# Side-chain changes in a minibinder against a pentapeptide repeat-containing protein

An exposed strand edge poses a mixed chemical problem: a binder must replace the water around its backbone groups while accommodating both nonpolar and charged side chains nearby. Here that edge belonged to a pentapeptide repeat-containing protein from Sar, possibly a single domain of it, and the binder had 79 residues. All structures and outcomes came from computational prediction, and none was measured experimentally.

Target sequence: MAEGTFKKVNFKEAVLSKAYAKAADFEGADFSNAVVDRVSFDGSNLKGSIFSNAVLSGTSFVGADLTDSDFTDTYMGEFNLRELCKNPTLKGTNPVTQAPTKESAGCK

Starting binder: DNYIPIVIGNYGDDPISEEVLKYIYERLIRAGVSEELIKKFLDKLSKGDEDDLEELEELAKEIQKSAKNRPVKIIFLPN

Folding the sequences together gives this model.
């Protein structure tokens, strides 16, 4: 999956486990209700992506573009959430779900 | 369109957790795959033995063929 193009791809209810998805383009991809376990999205374009109700255990977003993403009702560990909330691109509003990005993740 | 994608990589040495195996089981049951075939697949998957990859791919093909309610796509990512 690394360096691939997956714009607006439908990953609803998918199970992705131990996938290396670094530096890929997932702009507008829909991971609603997916299980995304120990996946690396490091350096990926996740602009406008949807993770509503996803399980994100052990998943990394280091250096990813999270602008306009939706993290409503996601599950992840405290460390991973803290790291997610530090991402400077965690801002905006999802154009499909209308979720306010930073608030959707539960960041303070 | 209506597919349930199951994408399994080989990143790291750890086996797939019991929690993730449970999520796979639930999706395959809903897709109408027989419990016997699902258990065979998940048993091989949980062991993480690279010698089992060929058998895992064969089981995945059987699962995809037998899914009656919703199509399933099982993808094993290369090294």
């Amino acid at each position: 999956m690394a360096e691939g193009t997956f714009k607006k791809v439908n990953f609803k209810e998918a199970v992705l486990s131990k996938a290396y998805a670094k530096a890929a383009d997932f702009e507008g991809a829909d991971f609603s209700n997916a299980v995304v376990d120990r996946v690396s999205f490091d350096g990926s374009n996740l602009k406008g992506s949807i993770f509503s109700n996803a399980v994100l255990s052990g998943t990394s977003f280091v250096g990813a573009d999270l602008t306009d993403s939706d993290f409503t009702d996601t599950y992840m560990g405290e460390f991973n959430l803290r790291e997610l909330c530090k991402n400077p691109t965690l801002k905006g509003t999802n154009p499909v779900t209308q979720a306010p990005t930073k608030e959707s993740a539960g960041c303070k | 369109d209506n597919y349930i994608p199951i994408v399994i990589g080989n990143y790291g040495d750890d086996p797939i957790s019991e929690e993730v195996l449970k999520y796979i089981y639930e999706r395959l049951i809903r897709a109408g795959v027989s419990e016997e075939l699902i258990k065979k697949f998940l048993d091989k998957l949980s062991k993480g033995d690279e010698d089992d990859l060929e058998e895992l791919e064969e089981l995945a093909k059987e699962i995809q063929k037998s899914a009656k309610n919703r199509p399933v796509k099982i993808i094993f990512l290369p090294n």

In the starting model, binder Pro5, Val7 and Gly9 paired with the backbone of target Val15 and Ser17. The following loop met target Lys18, Tyr20 and Arg38, and the first helix lay across target Val15, Val35 and Asp37. Each mutant was made from, and compared with, the current lead, initially this design.

## The paired strand and neighbouring helix

Ile6Phe + Ile16Leu ranked far worse. Binder Phe6 rested against target Val15 as isoleucine had, and position 16 still only grazed target Ser17, Lys18 and Arg38. Binder Asn10 gained a hydrogen bond to target Lys18, but binder Tyr11 lost its hold on target Lys18 and Tyr20. A disturbed loop may explain the result, although neither change could be singled out.

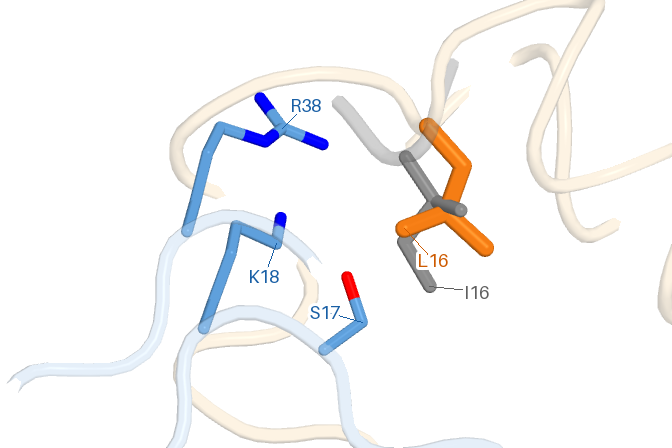
Ile16Leu, with the old side chain in gray, the new one in orange, and target Ser17, Lys18 and Arg38 in blue. These views use one predicted model apiece and draw its polar contacts as dashes; the text follows the consensus of the predictions, so the two can differ.

Val20Tyr + Arg27Met was predicted to be tolerated, ranking about level with the current lead, and was not retained. The binder took a different pose, in which position 20 left target Asp37 to lie against target Val15 and hydrogen-bond to its backbone. Binder Met27 made no steady contact, whereas arginine had touched target Val15 and bonded to the backbone of target Glu13 and Asn33. Gains and losses may have cancelled.

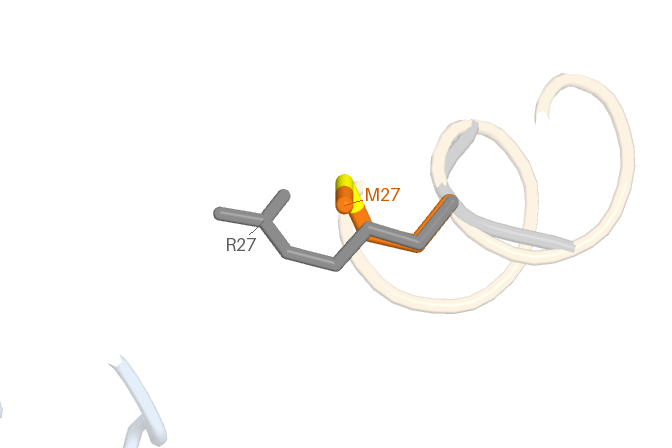
Arg27Met, with the old binder laid onto the new pose and no target residue close enough to be drawn.

Gly9Trp + Val20Tyr was predicted to be severely damaging. The binder could not be placed reliably, leaving no new contacts to interpret. Binder Gly9 had paired with target Ser17, and a bulky indole plausibly obstructed that close approach, though tyrosine in place of the valine beside target Asp37 may have contributed.

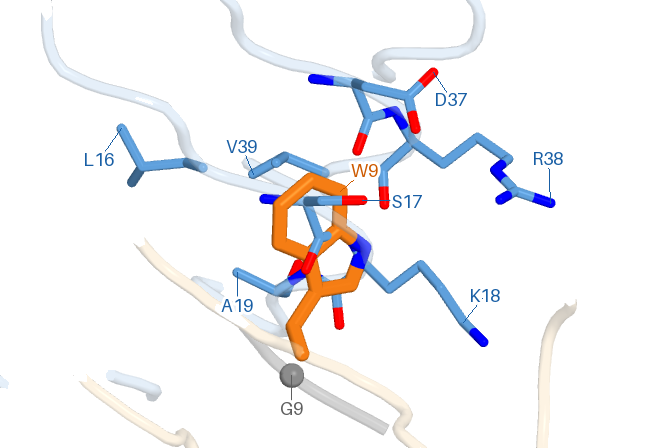
Gly9Trp, laid onto the earlier design's pose, with target residues including Ser17, Lys18, Asp37 and Arg38.

Tyr23Leu ranked worse. Leucine kept the contact with target Val35, which binder Val20 now also reached, so the contacts did not explain the decline. A flat or partly polar ring may suit this surface better than a branched aliphatic group.

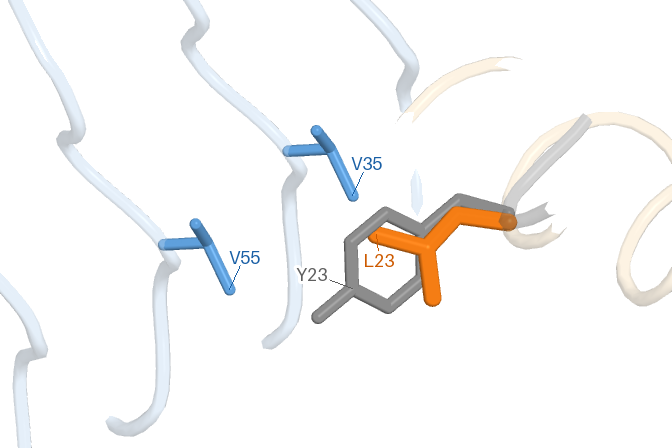
Tyr23Leu beside target Val35 and Val55.

Pro5Trp ranked far better and became the current lead. Proline had rested on target Ala14, whereas tryptophan reached target Phe11 and preserved the backbone hydrogen bond with target Val15. Contact between the aromatic side chains probably outweighed the loss of packing between binder Ile6 and target Val15. Removing proline may also have favored a regular strand.

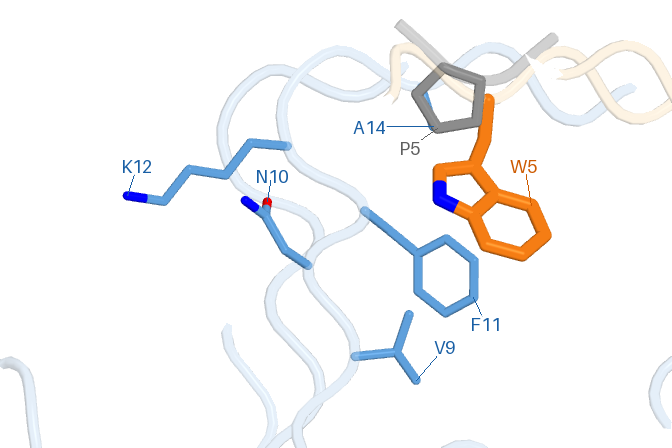
Pro5Trp with target Val9, Asn10, Phe11, Lys12 and Ala14.

## The nonpolar contacts flanking the strand

Ile24Glu + Leu77Arg was predicted to be highly damaging, and no dependable binding geometry emerged. Binder Ile24 had covered target Val15, and binder Leu77 had met target Met1 and Ala19. Both changes put charges where nonpolar surfaces had been in contact, probably at a high desolvation cost, but their effects were not separated.

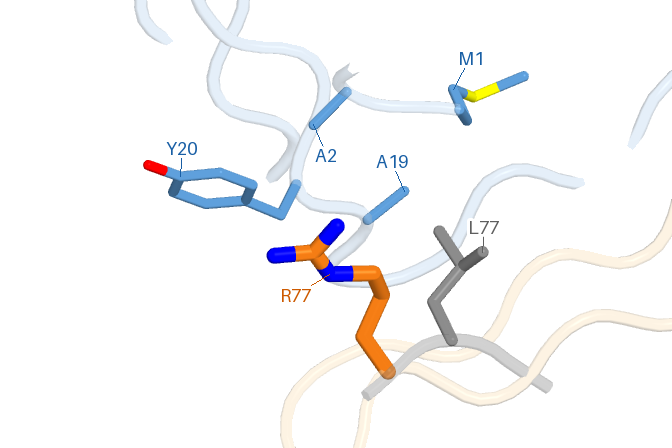
Leu77Arg with target Met1, Ala2, Ala19 and Tyr20.

Val7Ile + Tyr23His was predicted to be advantageous, and both changes were carried forward. Larger by a methylene group, binder Ile7 reached target Met1 while keeping its backbone pairing and its contact with target Leu16. Binder His23 stayed on target Val35. Elsewhere, binder Asn10 gained a hydrogen bond to the backbone of target Lys18, and binder Arg27 settled against target Glu13. Fuller packing at position 7 was a plausible cause, although neither change was tested alone.

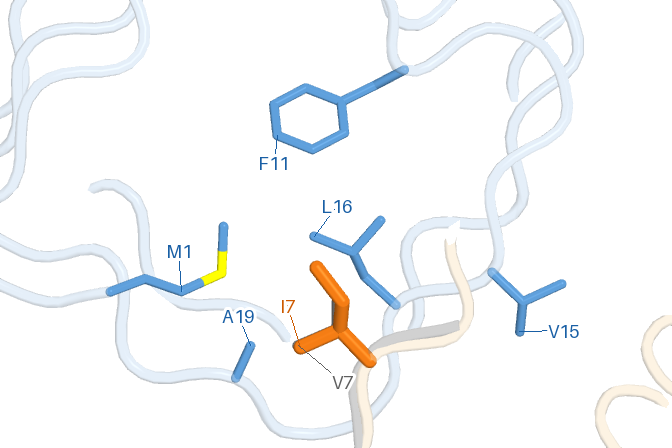
Val7Ile among target Met1, Phe11, Val15, Leu16 and Ala19.

## The strand and its adjoining loop

With Trp5Ile + Asp14Glu, the design ranked worse. Binder Ile5 still touched target Phe11 and paired with target Val15. Binder Glu14 kept the hydrogen bond to target Lys18 and added hydrogen bonding and a salt bridge to target Arg38, while binder Asn10 and Tyr11 shifted to backbone pairing with target Lys18. The added polar contacts may have been too weak to offset a smaller side chain at position 5.

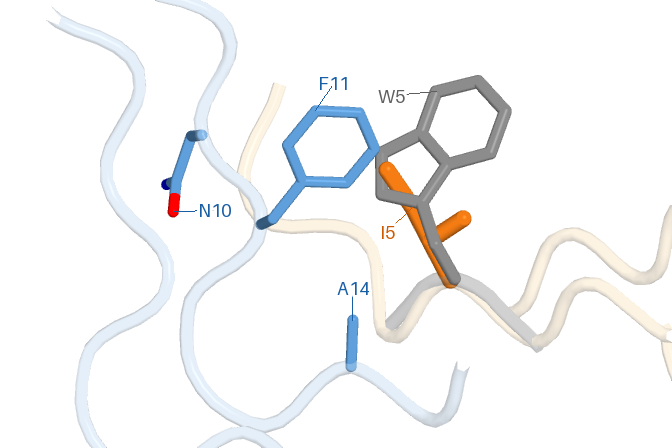
Trp5Ile beside target Asn10, Phe11 and Ala14.

Trp5Ile + Glu57Asn also ranked worse. Binder position 57, in the third helix, had no steady target contact with either residue, and Ile5 again met target Phe11. Binder Asn10 lost its hydrogen bonds to target Lys18 as binder Tyr11 moved against target Lys18 and Tyr20. The decline in both Ile5 mutants suggested that losing the indole was the shared cause.

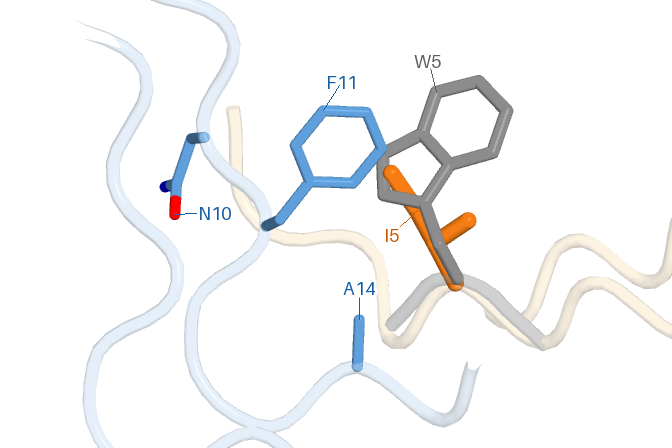
Trp5Ile in this mutant, with target Asn10, Phe11 and Ala14.

Ile8Thr + Asn10Ser was predicted to be damaging. Binder position 8 only brushed target Ser17 before and after. Binder Ser10 paired backbone to backbone with target Lys18, replacing asparagine's hydrogen bonds there. New contacts from binder Tyr11 to target Lys18, and from binder Trp5 to the backbone of target Asn10, did not compensate. Serine may have been too short to mimic the amide, or threonine may have supported the fold less well.

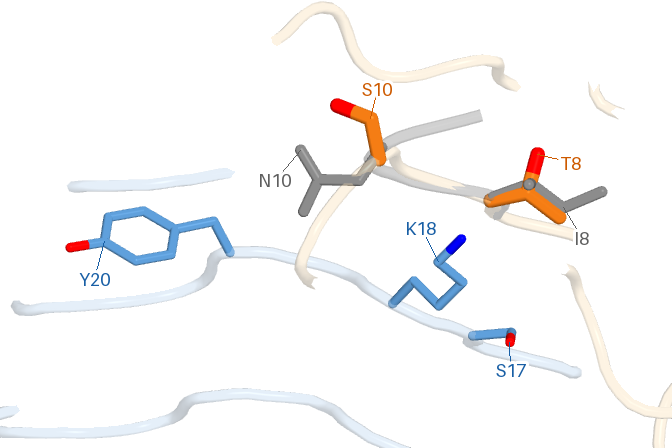
Asn10Ser and Ile8Thr with target Ser17, Lys18 and Tyr20.

Ile4Leu + Gly48Asn ranked better, making this mutant the current lead. Isoleucine had scarcely reached target Glu13, whereas leucine lay against it, and binder Arg70 gained a hydrogen bond to the backbone of target Lys12. Leucine branches farther from the backbone, which may have fitted it to the aliphatic part of the glutamate. Binder position 48 still lacked steady target contact, though an indirect contribution remained possible.

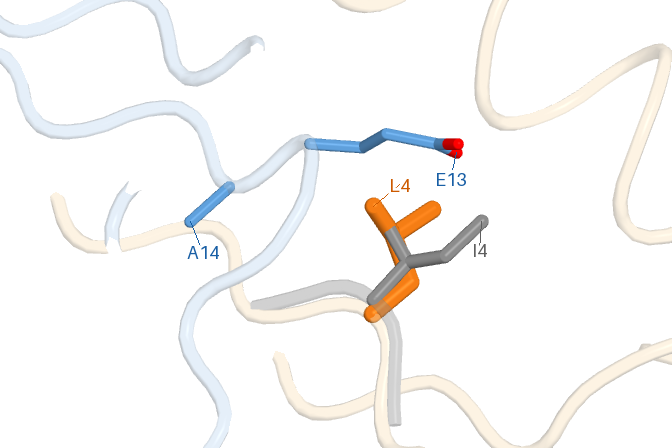
Ile4Leu beside target Glu13 and Ala14.

For Leu4Ile + Ile8Val, the predicted effect was damaging. The packing on target Glu13 faded, and the bond from binder Arg70 to target Lys12 disappeared. Binder Val8 remained marginal to target Ser17, while binder Tyr11 replaced Asn10 at target Lys18. This reversal supported a role for Leu4, without isolating it.

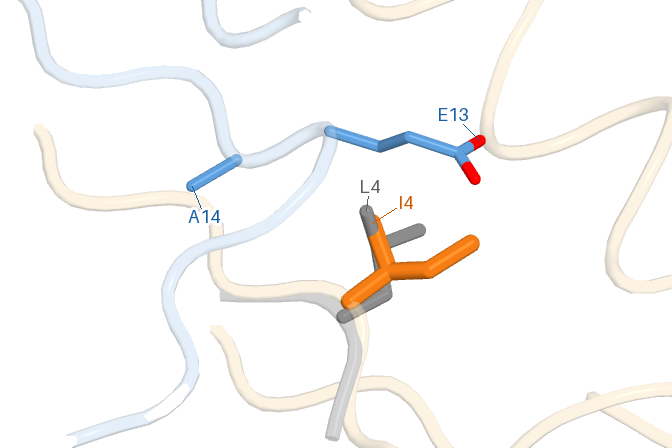
Leu4Ile beside target Glu13 and Ala14.

## The helix face and the strand side chains

Val20Tyr ranked worse as a single change. Tyrosine touched target Val35 as well as Asp37, but binder Asn10 lost its hydrogen bond to the backbone of target Lys18. The larger ring may have crowded this arrangement, which would be consistent with its having been tolerated only in a different pose, alongside Arg27Met.

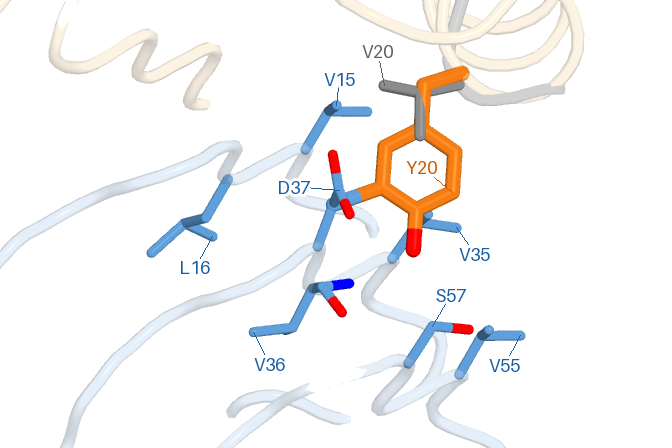
Val20Tyr with target residues including Val15, Val35, Asp37 and Val55.

Leu4Asn + Ile7Thr ranked far below the current lead. Binder Asn4 only skimmed target Glu13 and Ala14, and binder Thr7 lost target Met1 while keeping target Leu16 and the backbone pairing. Binder Tyr11 again replaced Asn10 at target Lys18, and binder Asp14 formed a salt bridge with target Arg38. Both changes made the strand more polar, so reduced nonpolar packing was the likely cost.

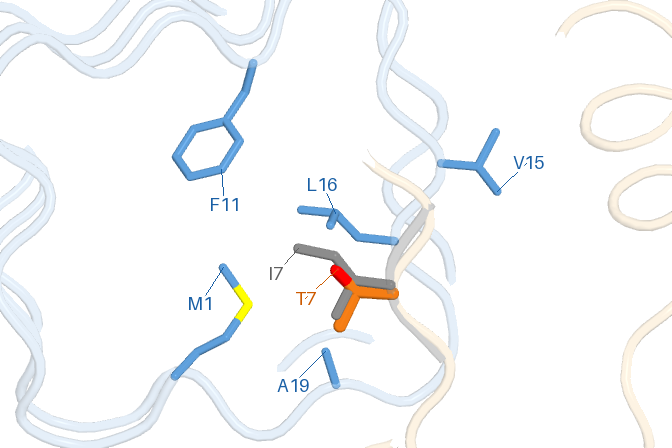
Ile7Thr among target Met1, Phe11, Val15, Leu16 and Ala19.

Arg27Leu was predicted to be damaging. Arginine had hydrogen-bonded to the backbone of target Glu13 and Asn33 while lying against target Glu13 and Val15. Leucine, shorter and without side-chain donors, made only glancing contact. Those losses probably explained the decline, despite renewed contact between binder Ile6 and target Val15.

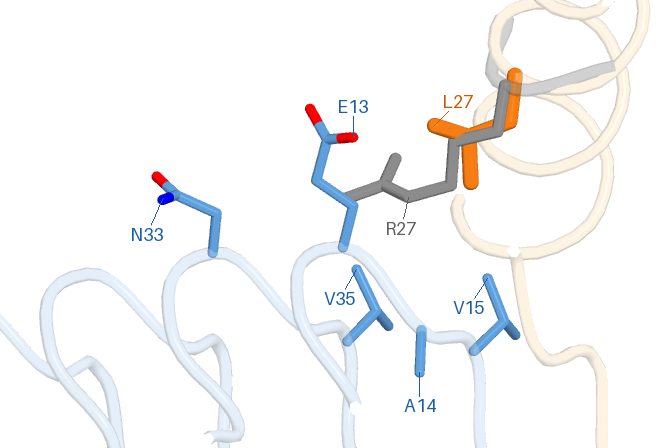
Arg27Leu with target Glu13, Ala14, Val15, Asn33 and Val35.

Trp5Met ranked worse. Methionine retained the contact with target Phe11 and the pairing with target Val15, but binder Leu4 came away from target Glu13, and binder Asn10 lost its bonds to target Lys18. As with isoleucine, reaching the phenylalanine seemed insufficient. The broad, rigid indole may also have helped position the rest of the strand.

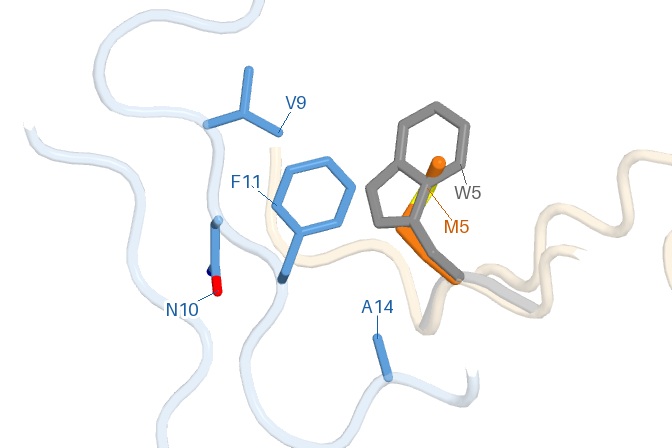
Trp5Met with target Val9, Asn10, Phe11 and Ala14.

Ile7Gln was predicted to be strongly damaging. Glutamine kept the backbone pairing and touched target Met1 but lost target Leu16, and binder Leu77 parted from target Met1. Binder Trp5 gained contact with target Val9, and the loop's hydrogen bonds to target Lys18 rearranged. Together with the threonine mutant, this suggested that a polar group was poorly accommodated between target Met1 and Leu16.

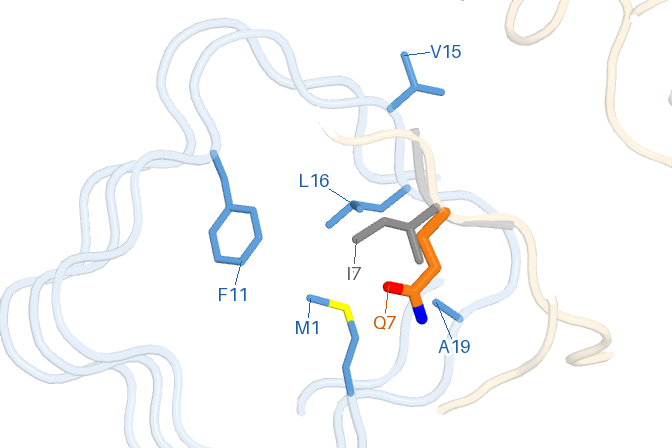
Ile7Gln among target Met1, Phe11, Val15, Leu16 and Ala19.

## The interface as a whole

The best design carried Ile4Leu + Pro5Trp + Val7Ile + Tyr23His + Gly48Asn. It ranked far better than the start, and its interface was predicted with confidence.

Final binder: DNYLWIIIGNYGDDPISEEVLKHIYERLIRAGVSEELIKKFLDKLSKNDEDDLEELEELAKEIQKSAKNRPVKIIFLPN

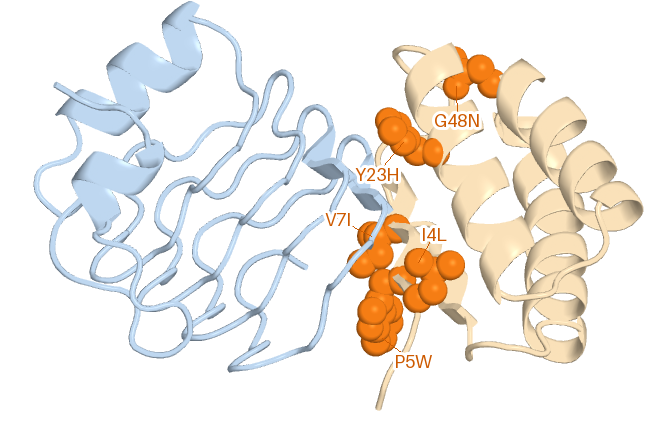
The final complex, with the target in pale blue, the binder in pale orange, and side chains that differ from the start as orange spheres.

The predictions favored a binder strand that paired with target Val15 and Ser17 through positions 5, 7 and 9 and covered the neighbouring nonpolar surface. The clearest preferences were tryptophan at position 5, against target Phe11, and a nonpolar residue such as isoleucine at position 7, against target Met1 and Leu16. On the helix, they favored compact Val20 by target Asp37, a ring at position 23 on target Val35, and Arg27 reaching the backbone of target Glu13 and Asn33.

Support for binder Leu4, Gly9, Asn10 and nonpolar Ile24 and Leu77 was less direct, because it came from paired changes. The predictions argued against polar groups at position 7 and smaller side chains at position 5, and more tentatively against bulk at position 9 or charge at positions 24 and 77. Added salt bridges to target Arg38 did not rescue mutants with less suitable strand side chains.